Biochemist: An arginine on one of the target's loops is ringed by nanobody residues in the starting model. The target is a bacterial pyridoxamine 5'-phosphate oxidase N-terminal domain-containing protein, and both chains are numbered sequentially.

Target: MKELQEYFENSKGFGVLATADSNGKVNAAIYSRPHFLEKETVTFIMRDRLTHHNLQSNPSATFLFVEEGAGFQGKRLYLKKTREENNPELVKKIKRRKLNDDNEEPTFLVYFTVEKELPLIGA

Starting nanobody: QVKLEESGGGSVQAGGSLRLSCAASGHISSLYRMGWFRQVPGKEREGVARINMEYGFTWYADSVRDRFTISQDNAKNTVYLQMNSLKLEDTAIYYCTLTELPDGDYSRDKYVWGQGTQVTVSS

In silico complex, binder last:
């Protein structure tokens, strides 16, 4: 986990967070690198959109991170949601960018365990 | 192009009731919410009530909580604002809004605004 934290702290790129509803209907959207707020977990800040909706009924997710540059370097994380919280003050402290144009919308800190970590492409 | 058709409004004595309605037409490509803002001339617009059209979650400003009720008819892409126990301070122009809510960290919300409906509460 400390190595994964160092990786994301020192890497530039983009991420895709994939989720599904209880029927297996999939969704994927662009999400920034995770935060590391608890031991052995990764945390995503997310608004109340389809990704968050899917995670209410299906805790499984995959985060595919593609590093900047050529060569298709990066990581795939297989994730399981463990909990979430609505904590606006903590979000303000750790957010790397503004989430919304509108402050009325709730933001959630969603916590996951990492079930598997793989390179983006096989060795 | 999404368009909003507003109806309802008018004048009523304090303690009375009014019902606003707003129907959306056109193509909506994402999750969306609908609701109302209001504006008193010379002041900033303020949120009144909104409903997430997919999940049904509602939000109300504190000044109208327990007096106003927002509801939906998804078959017609229509929302209603039932305004009960109206007060002099509820006098304003009420703007129906539709907000498209794309998923992901980098997506920007898209707002559509109605032309506004005058609500006047008299003693």
């Amino acid at each position: 986990m400390k190595e994964l934290q160092e990786y994301f702290e020192n890497s530039k790129g983009f991420g895709v967070l994939a989720t599904a509803d209880s029927n297996g209907k999939v969704n994927a959207a662009i999400y920034s690198r995770p935060h590391f707020l608890e031991k052995e977990t990764v945390t995503f800040i997310m608004r109340d959109r389809l990704t968050h909706h899917n995670l209410q009924s299906n805790p499984s997710a995959t985060f595919l991170f593609v590093e900047e540059g050529a060569g298709f370097q990066g990581k795939r994380l297989y994730l399981k949601k463990t909990r979430e919280e609505n904590n606006p003050e903590l979000v303000k402290k750790i957010k790397r960018r503004k989430l919304n144009d509108d402050n009325e919308e709730p933001t959630f800190l969603v916590y996951f365990t990492v079930e598997k970590e793989l390179p983006l492409i096989g060795a | 192009q999404v368009k909003l058709e507003e109806s309802g409004g008018g004048s009523v004595q304090a303690g009375g009731s009014l019902r606003l309605s707003c129907a959306a037409s056109g193509h909506i490509s994402s999750l969306y919410r609908m609701g109302w803002f209001r504006q008193v001339p010379g002041k900033e617009r303020e949120g009144v009530a909104r409903i997430n059209m997919e999940y049904g979650f509602t939000w109300y400003a504190d000044s109208v909580r327990d007096r106003f009720t927002i509801s939906q008819d998804n078959a017609k892409n229509t929302v209603y604002l039932q305004m009960n126990s109206l007060k002099l301070e509820d006098t304003a122009i009420y703007y129906c809004t539709l907000t498209e809510l794309p998923d992901g960290d980098y997506s920007r919300d898209k707002y559509v605004w109605g032309q506004g409906t005058q609500v006047t509460v008299s003693s």

What holds them together?

Structural biologist: Structures and effects alike are computed from a model of the interface, not measured. That arginine, the target's R49, meets the binder's L31 in CDR1 and several CDR3 residues, including D109 through a salt bridge. CDR3 also reaches the target's strand residues N27 and A29 to Y31. We compare each variant with the running best, initially the starting design.

Biochemist: What do G104→V and R108→L do in CDR3?

Structural biologist: They rank far worse, and no reliable pose emerges. The binder's G104 hydrogen-bonds through its backbone to the target's R47, while R108 has no stable contact. A branched valine may crowd that backbone, though the pair cannot be separated.

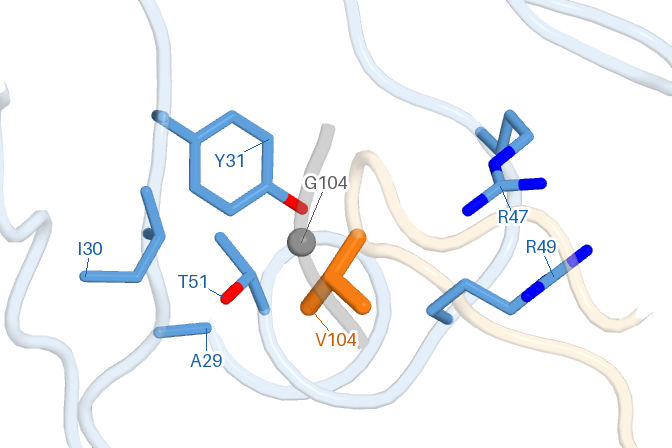
G104→V overlaid on the earlier pose near the target's I30, Y31 and R47, with the old side chain gray, the new one orange and target residues blue. Each close-up shows one of several predicted models, with close polar atoms joined by dashes; only those that persist from model to model count as bonds in the text.

Biochemist: And F57→S in CDR2?

Structural biologist: It is expected to enhance affinity and becomes the running best. Phenylalanine only grazes the target's D48, and serine makes no lasting contact, while the binder's D109 now nears the similarly charged D101 of the target. A small polar group may suit these acidic surroundings, but the contacts do not explain the gain.

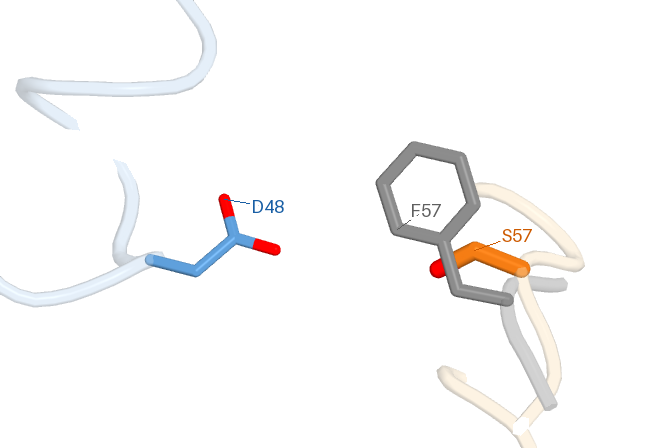
F57→S beside the target's D48.

Biochemist: What about D103→V with Y106→M in CDR3?

Structural biologist: That variant ranks far worse, with no trustworthy placement. The binder's D103 hydrogen-bonds to the target's N27, Y31 and T51, and Y106 rests against the target's I30 and R97. Valine cannot make those side-chain bonds and methionine lacks the flat ring, so either could matter.

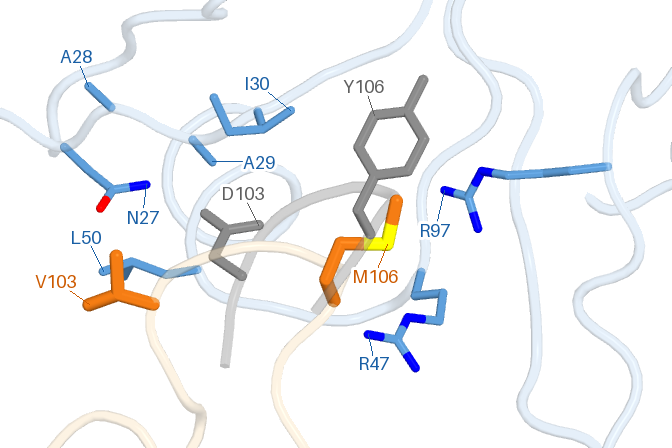
D103→V and Y106→M among the target's N27, A29, I30 and R97.

Biochemist: How do G104→P and D105→Q fare?

Structural biologist: Together they are expected to reduce affinity sharply, and the pose becomes uncertain. The binder's D105 pairs backbone to backbone with the target's I30, lies against Y31 and hydrogen-bonds to S32 and R97. Glutamine is longer and neutral, while proline restricts the backbone that meets the target's R47. Both could distort CDR3.

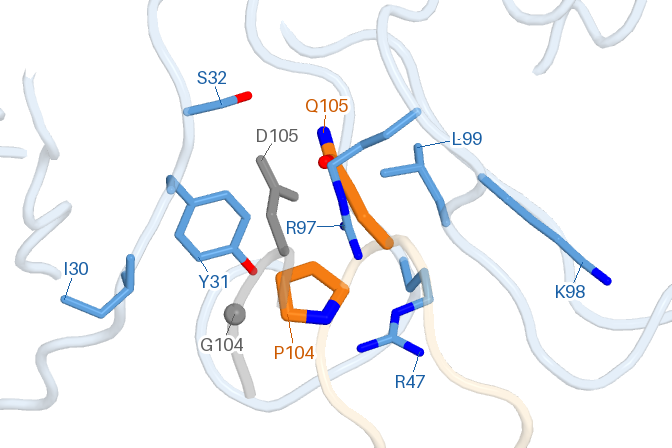
G104→P and D105→Q overlaid on the earlier pose near the target's I30, S32, R47 and R97.

Biochemist: Take R50→H in CDR2 with S107→A in CDR3.

Structural biologist: This pair ranks better and is carried forward. The binder's R50 forms a salt bridge with the target's D102; histidine instead nestles against the target's E104 and hydrogen-bonds to its backbone. The binder's R33 gains a salt bridge to the target's E105, and alanine preserves serine's backbone bond to the target's R47. A better fit to the acidic loop is plausible, but neither substitution is isolated.

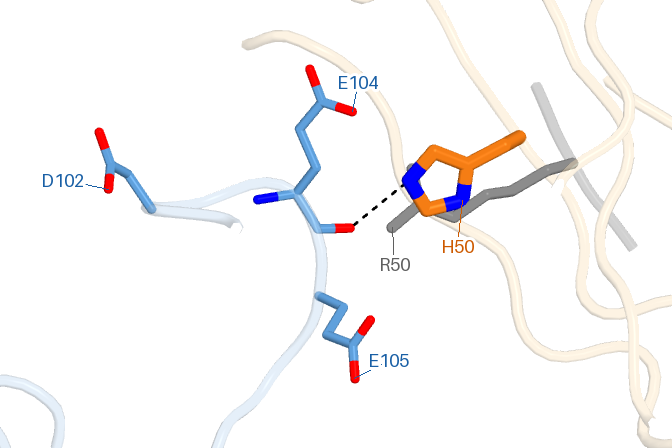
R50→H beside the target's D102, E104 and E105.

Biochemist: What happens with G104→D alone?

Structural biologist: It ranks far worse, and the model cannot settle on a pose. Even with the target's positive R47 nearby, aspartate is no substitute for glycine. Given the valine and proline variants, I infer that this position needs glycine's small size or backbone freedom.

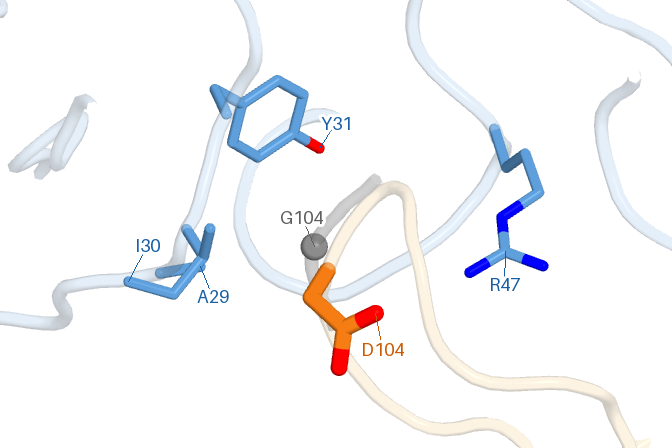
G104→D near the target's A29, I30, Y31 and R47.

Biochemist: And Y55→Q in CDR2 with D105→I?

Structural biologist: They are expected to reduce affinity greatly. Glutamine still touches the target's H53, as tyrosine does. Isoleucine keeps the backbone pairing with the target's I30 and packs against Y31, I45 and L99, but loses aspartate's bonds to S32 and R97. The binder's H50 also leaves the target's E104, although Y106 picks up a bond to the target's S32. Added hydrophobic contact apparently cannot offset the losses.

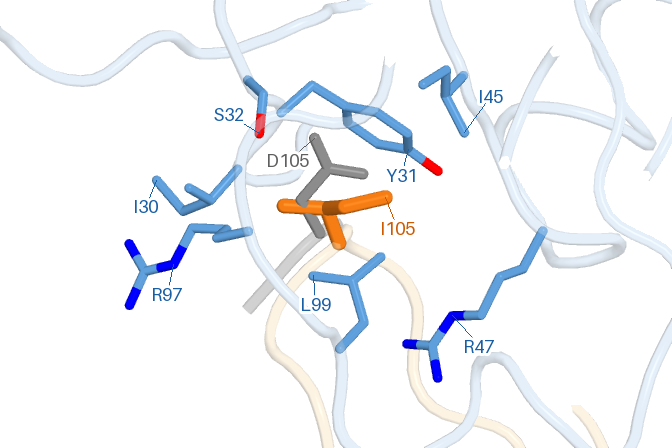
D105→I among the target's I30, Y31, S32, I45 and L99.

Biochemist: What of Y55→M with Y106→L?

Structural biologist: The variant ranks worse. Methionine keeps the contact with the target's H53 and adds R49, while leucine holds the target's I30 but loses R97. An aromatic face suits arginine's flat, charged group, so that loss may count, though the binder loses both tyrosines at once.

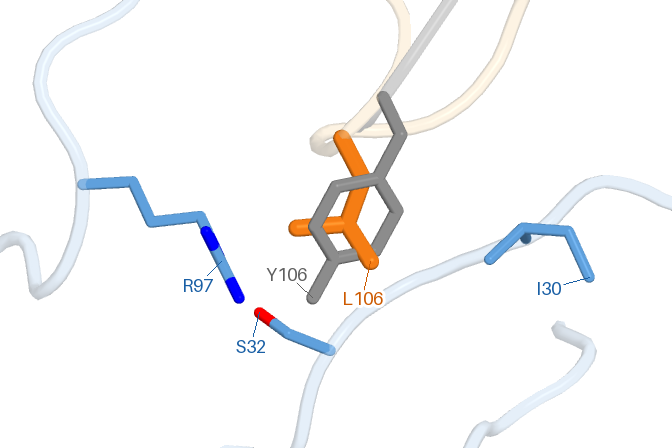
Y106→L near the target's I30, S32 and R97.

Biochemist: How about Y55→H with D103→G?

Structural biologist: These rank far worse, leaving no dependable pose. Histidine offers the target's H53 a smaller ring, and glycine removes the carboxylate that bonds to the target's N27, Y31 and T51. I suspect the latter, without proof from this pair.

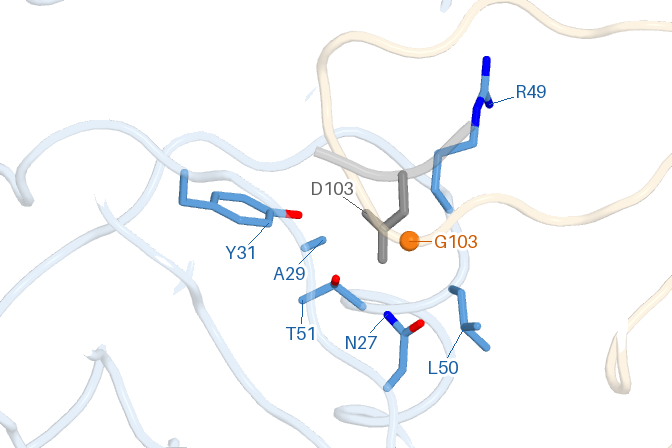
D103→G near the target's N27, Y31 and T51.

Biochemist: And L31→Q in CDR1 with D103→F?

Structural biologist: That combination is expected to reduce affinity severely, and the binder's placement is unresolved. Leucine leans on the target's R49, where glutamine would be more polar. Phenylalanine would put a bulky ring among aspartate's hydrogen-bond partners, probably a poor match.

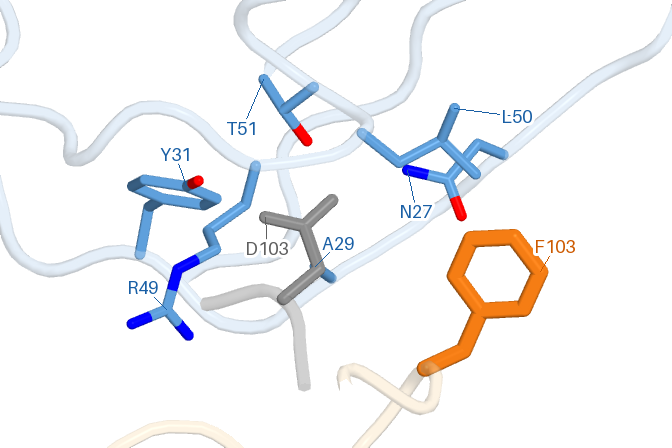
D103→F overlaid on the earlier pose among the target's N27, Y31, R49 and T51.

Biochemist: What do G104→S and D105→G give?

Structural biologist: A variant that ranks far worse and has no credible pose. Serine adds bulk beside the target's R47, and glycine removes the side chain facing the target's Y31 and S32. Moving the glycine one place along apparently does not preserve the fit.

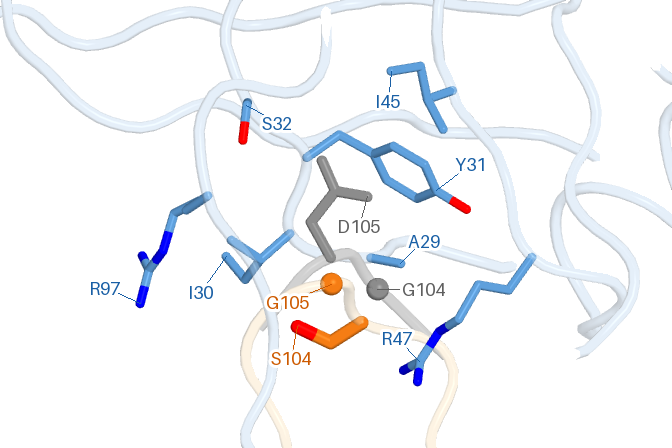
G104→S and D105→G near the target's I30, Y31, S32 and R47.

Biochemist: What about D103→S with Y106→R?

Structural biologist: They too rank far worse, with the docking in doubt. Serine can hydrogen-bond, but is shorter than aspartate and uncharged. Arginine would place positive charge where tyrosine meets the target's R97. Either mismatch could be responsible.

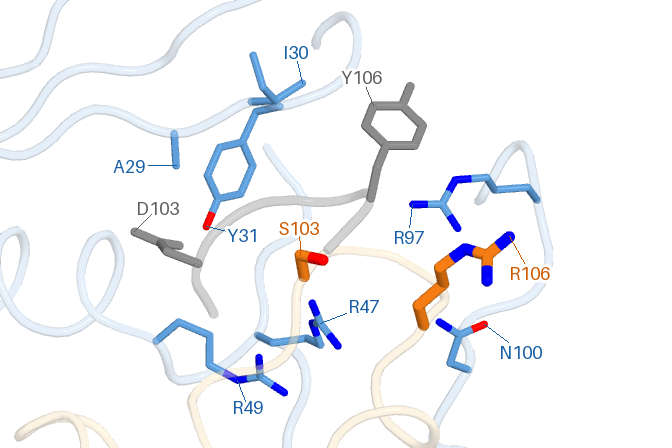
D103→S and Y106→R overlaid on the earlier pose near the target's Y31, R49 and R97.

Biochemist: And P102→S in CDR3?

Structural biologist: It is expected to reduce affinity. Serine keeps proline's backbone bond to the target's R49, but the binder's L31, H50 and D103 lose packing against the target's R49, E104 and L50, respectively. The effect seems indirect, and the contacts do not reveal its cause.

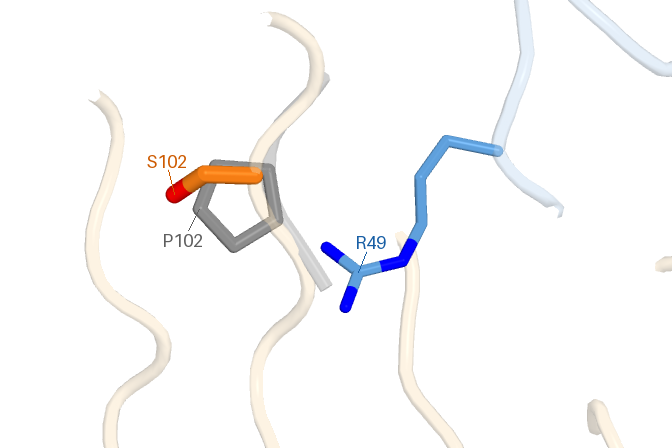
P102→S beside the target's R49.

Biochemist: How does Y55→F with D103→G compare?

Structural biologist: It ranks far worse, again without a convincing pose. Phenylalanine retains a ring to offer the target's H53 and lacks only tyrosine's hydroxyl. That strengthens my suspicion that the binder needs D103, though it never changes alone.

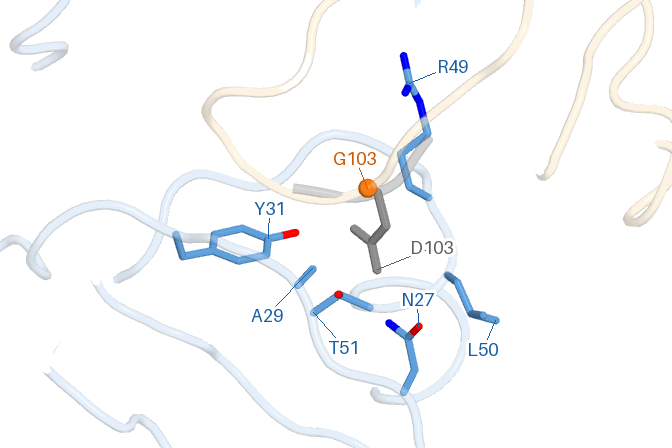
D103→G near the target's N27, A29, Y31 and T51.

Biochemist: What about P102→E with Y111→K in CDR3?

Structural biologist: The pair ranks better and becomes the running best. Glutamate keeps the backbone bond to the target's R49. Lysine forms a salt bridge with the target's E104, where tyrosine has no persistent contact. The binder's R33 gains packing on the target's E104 and E105, and N52 bonds to the backbone of the target's D48, while the binder's H50 and A107 lose their hydrogen bonds. Charge matching may explain the gain, but neither substitution gets sole credit.

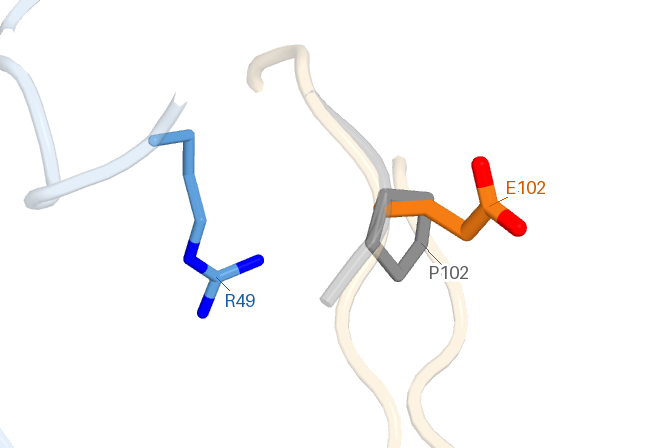
P102→E beside the target's R49.

Biochemist: Which design is best overall?

Structural biologist: The one carrying R50→H, F57→S, P102→E, S107→A and Y111→K. It ranks far better than the start, with a moderately confident predicted interface in which the binder's S57 now hydrogen-bonds to the target's D48.

Final nanobody: QVKLEESGGGSVQAGGSLRLSCAASGHISSLYRMGWFRQVPGKEREGVAHINMEYGSTWYADSVRDRFTISQDNAKNTVYLQMNSLKLEDTAIYYCTLTELEDGDYARDKKVWGQGTQVTVSS

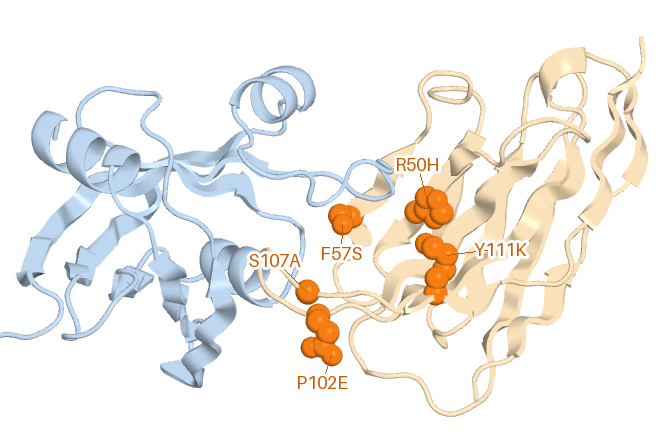
The whole final complex, with the target pale blue, the binder pale orange and side chains that differ from the start as orange spheres.

Biochemist: So what does this target want from a binder?

Structural biologist: The predictions favor keeping the CDR3 core: aspartate at 103 for the target's N27, Y31 and T51, glycine at 104 beside R47, aspartate at 105 for S32, and tyrosine at 106 against I30 and R97. Only the glycine is tested alone, so the others are less certain.

Around that core, they favor the binder's positive R33 and K111, together with H50, facing the target's E104 and E105, and the binder's negative D109 facing R47 and R49. A small polar residue suits binder position 57, and tyrosine remains the supported choice at 55. They argue against serine at 102, any side chain at 104, and trading the core aspartates for hydrophobic or smaller residues.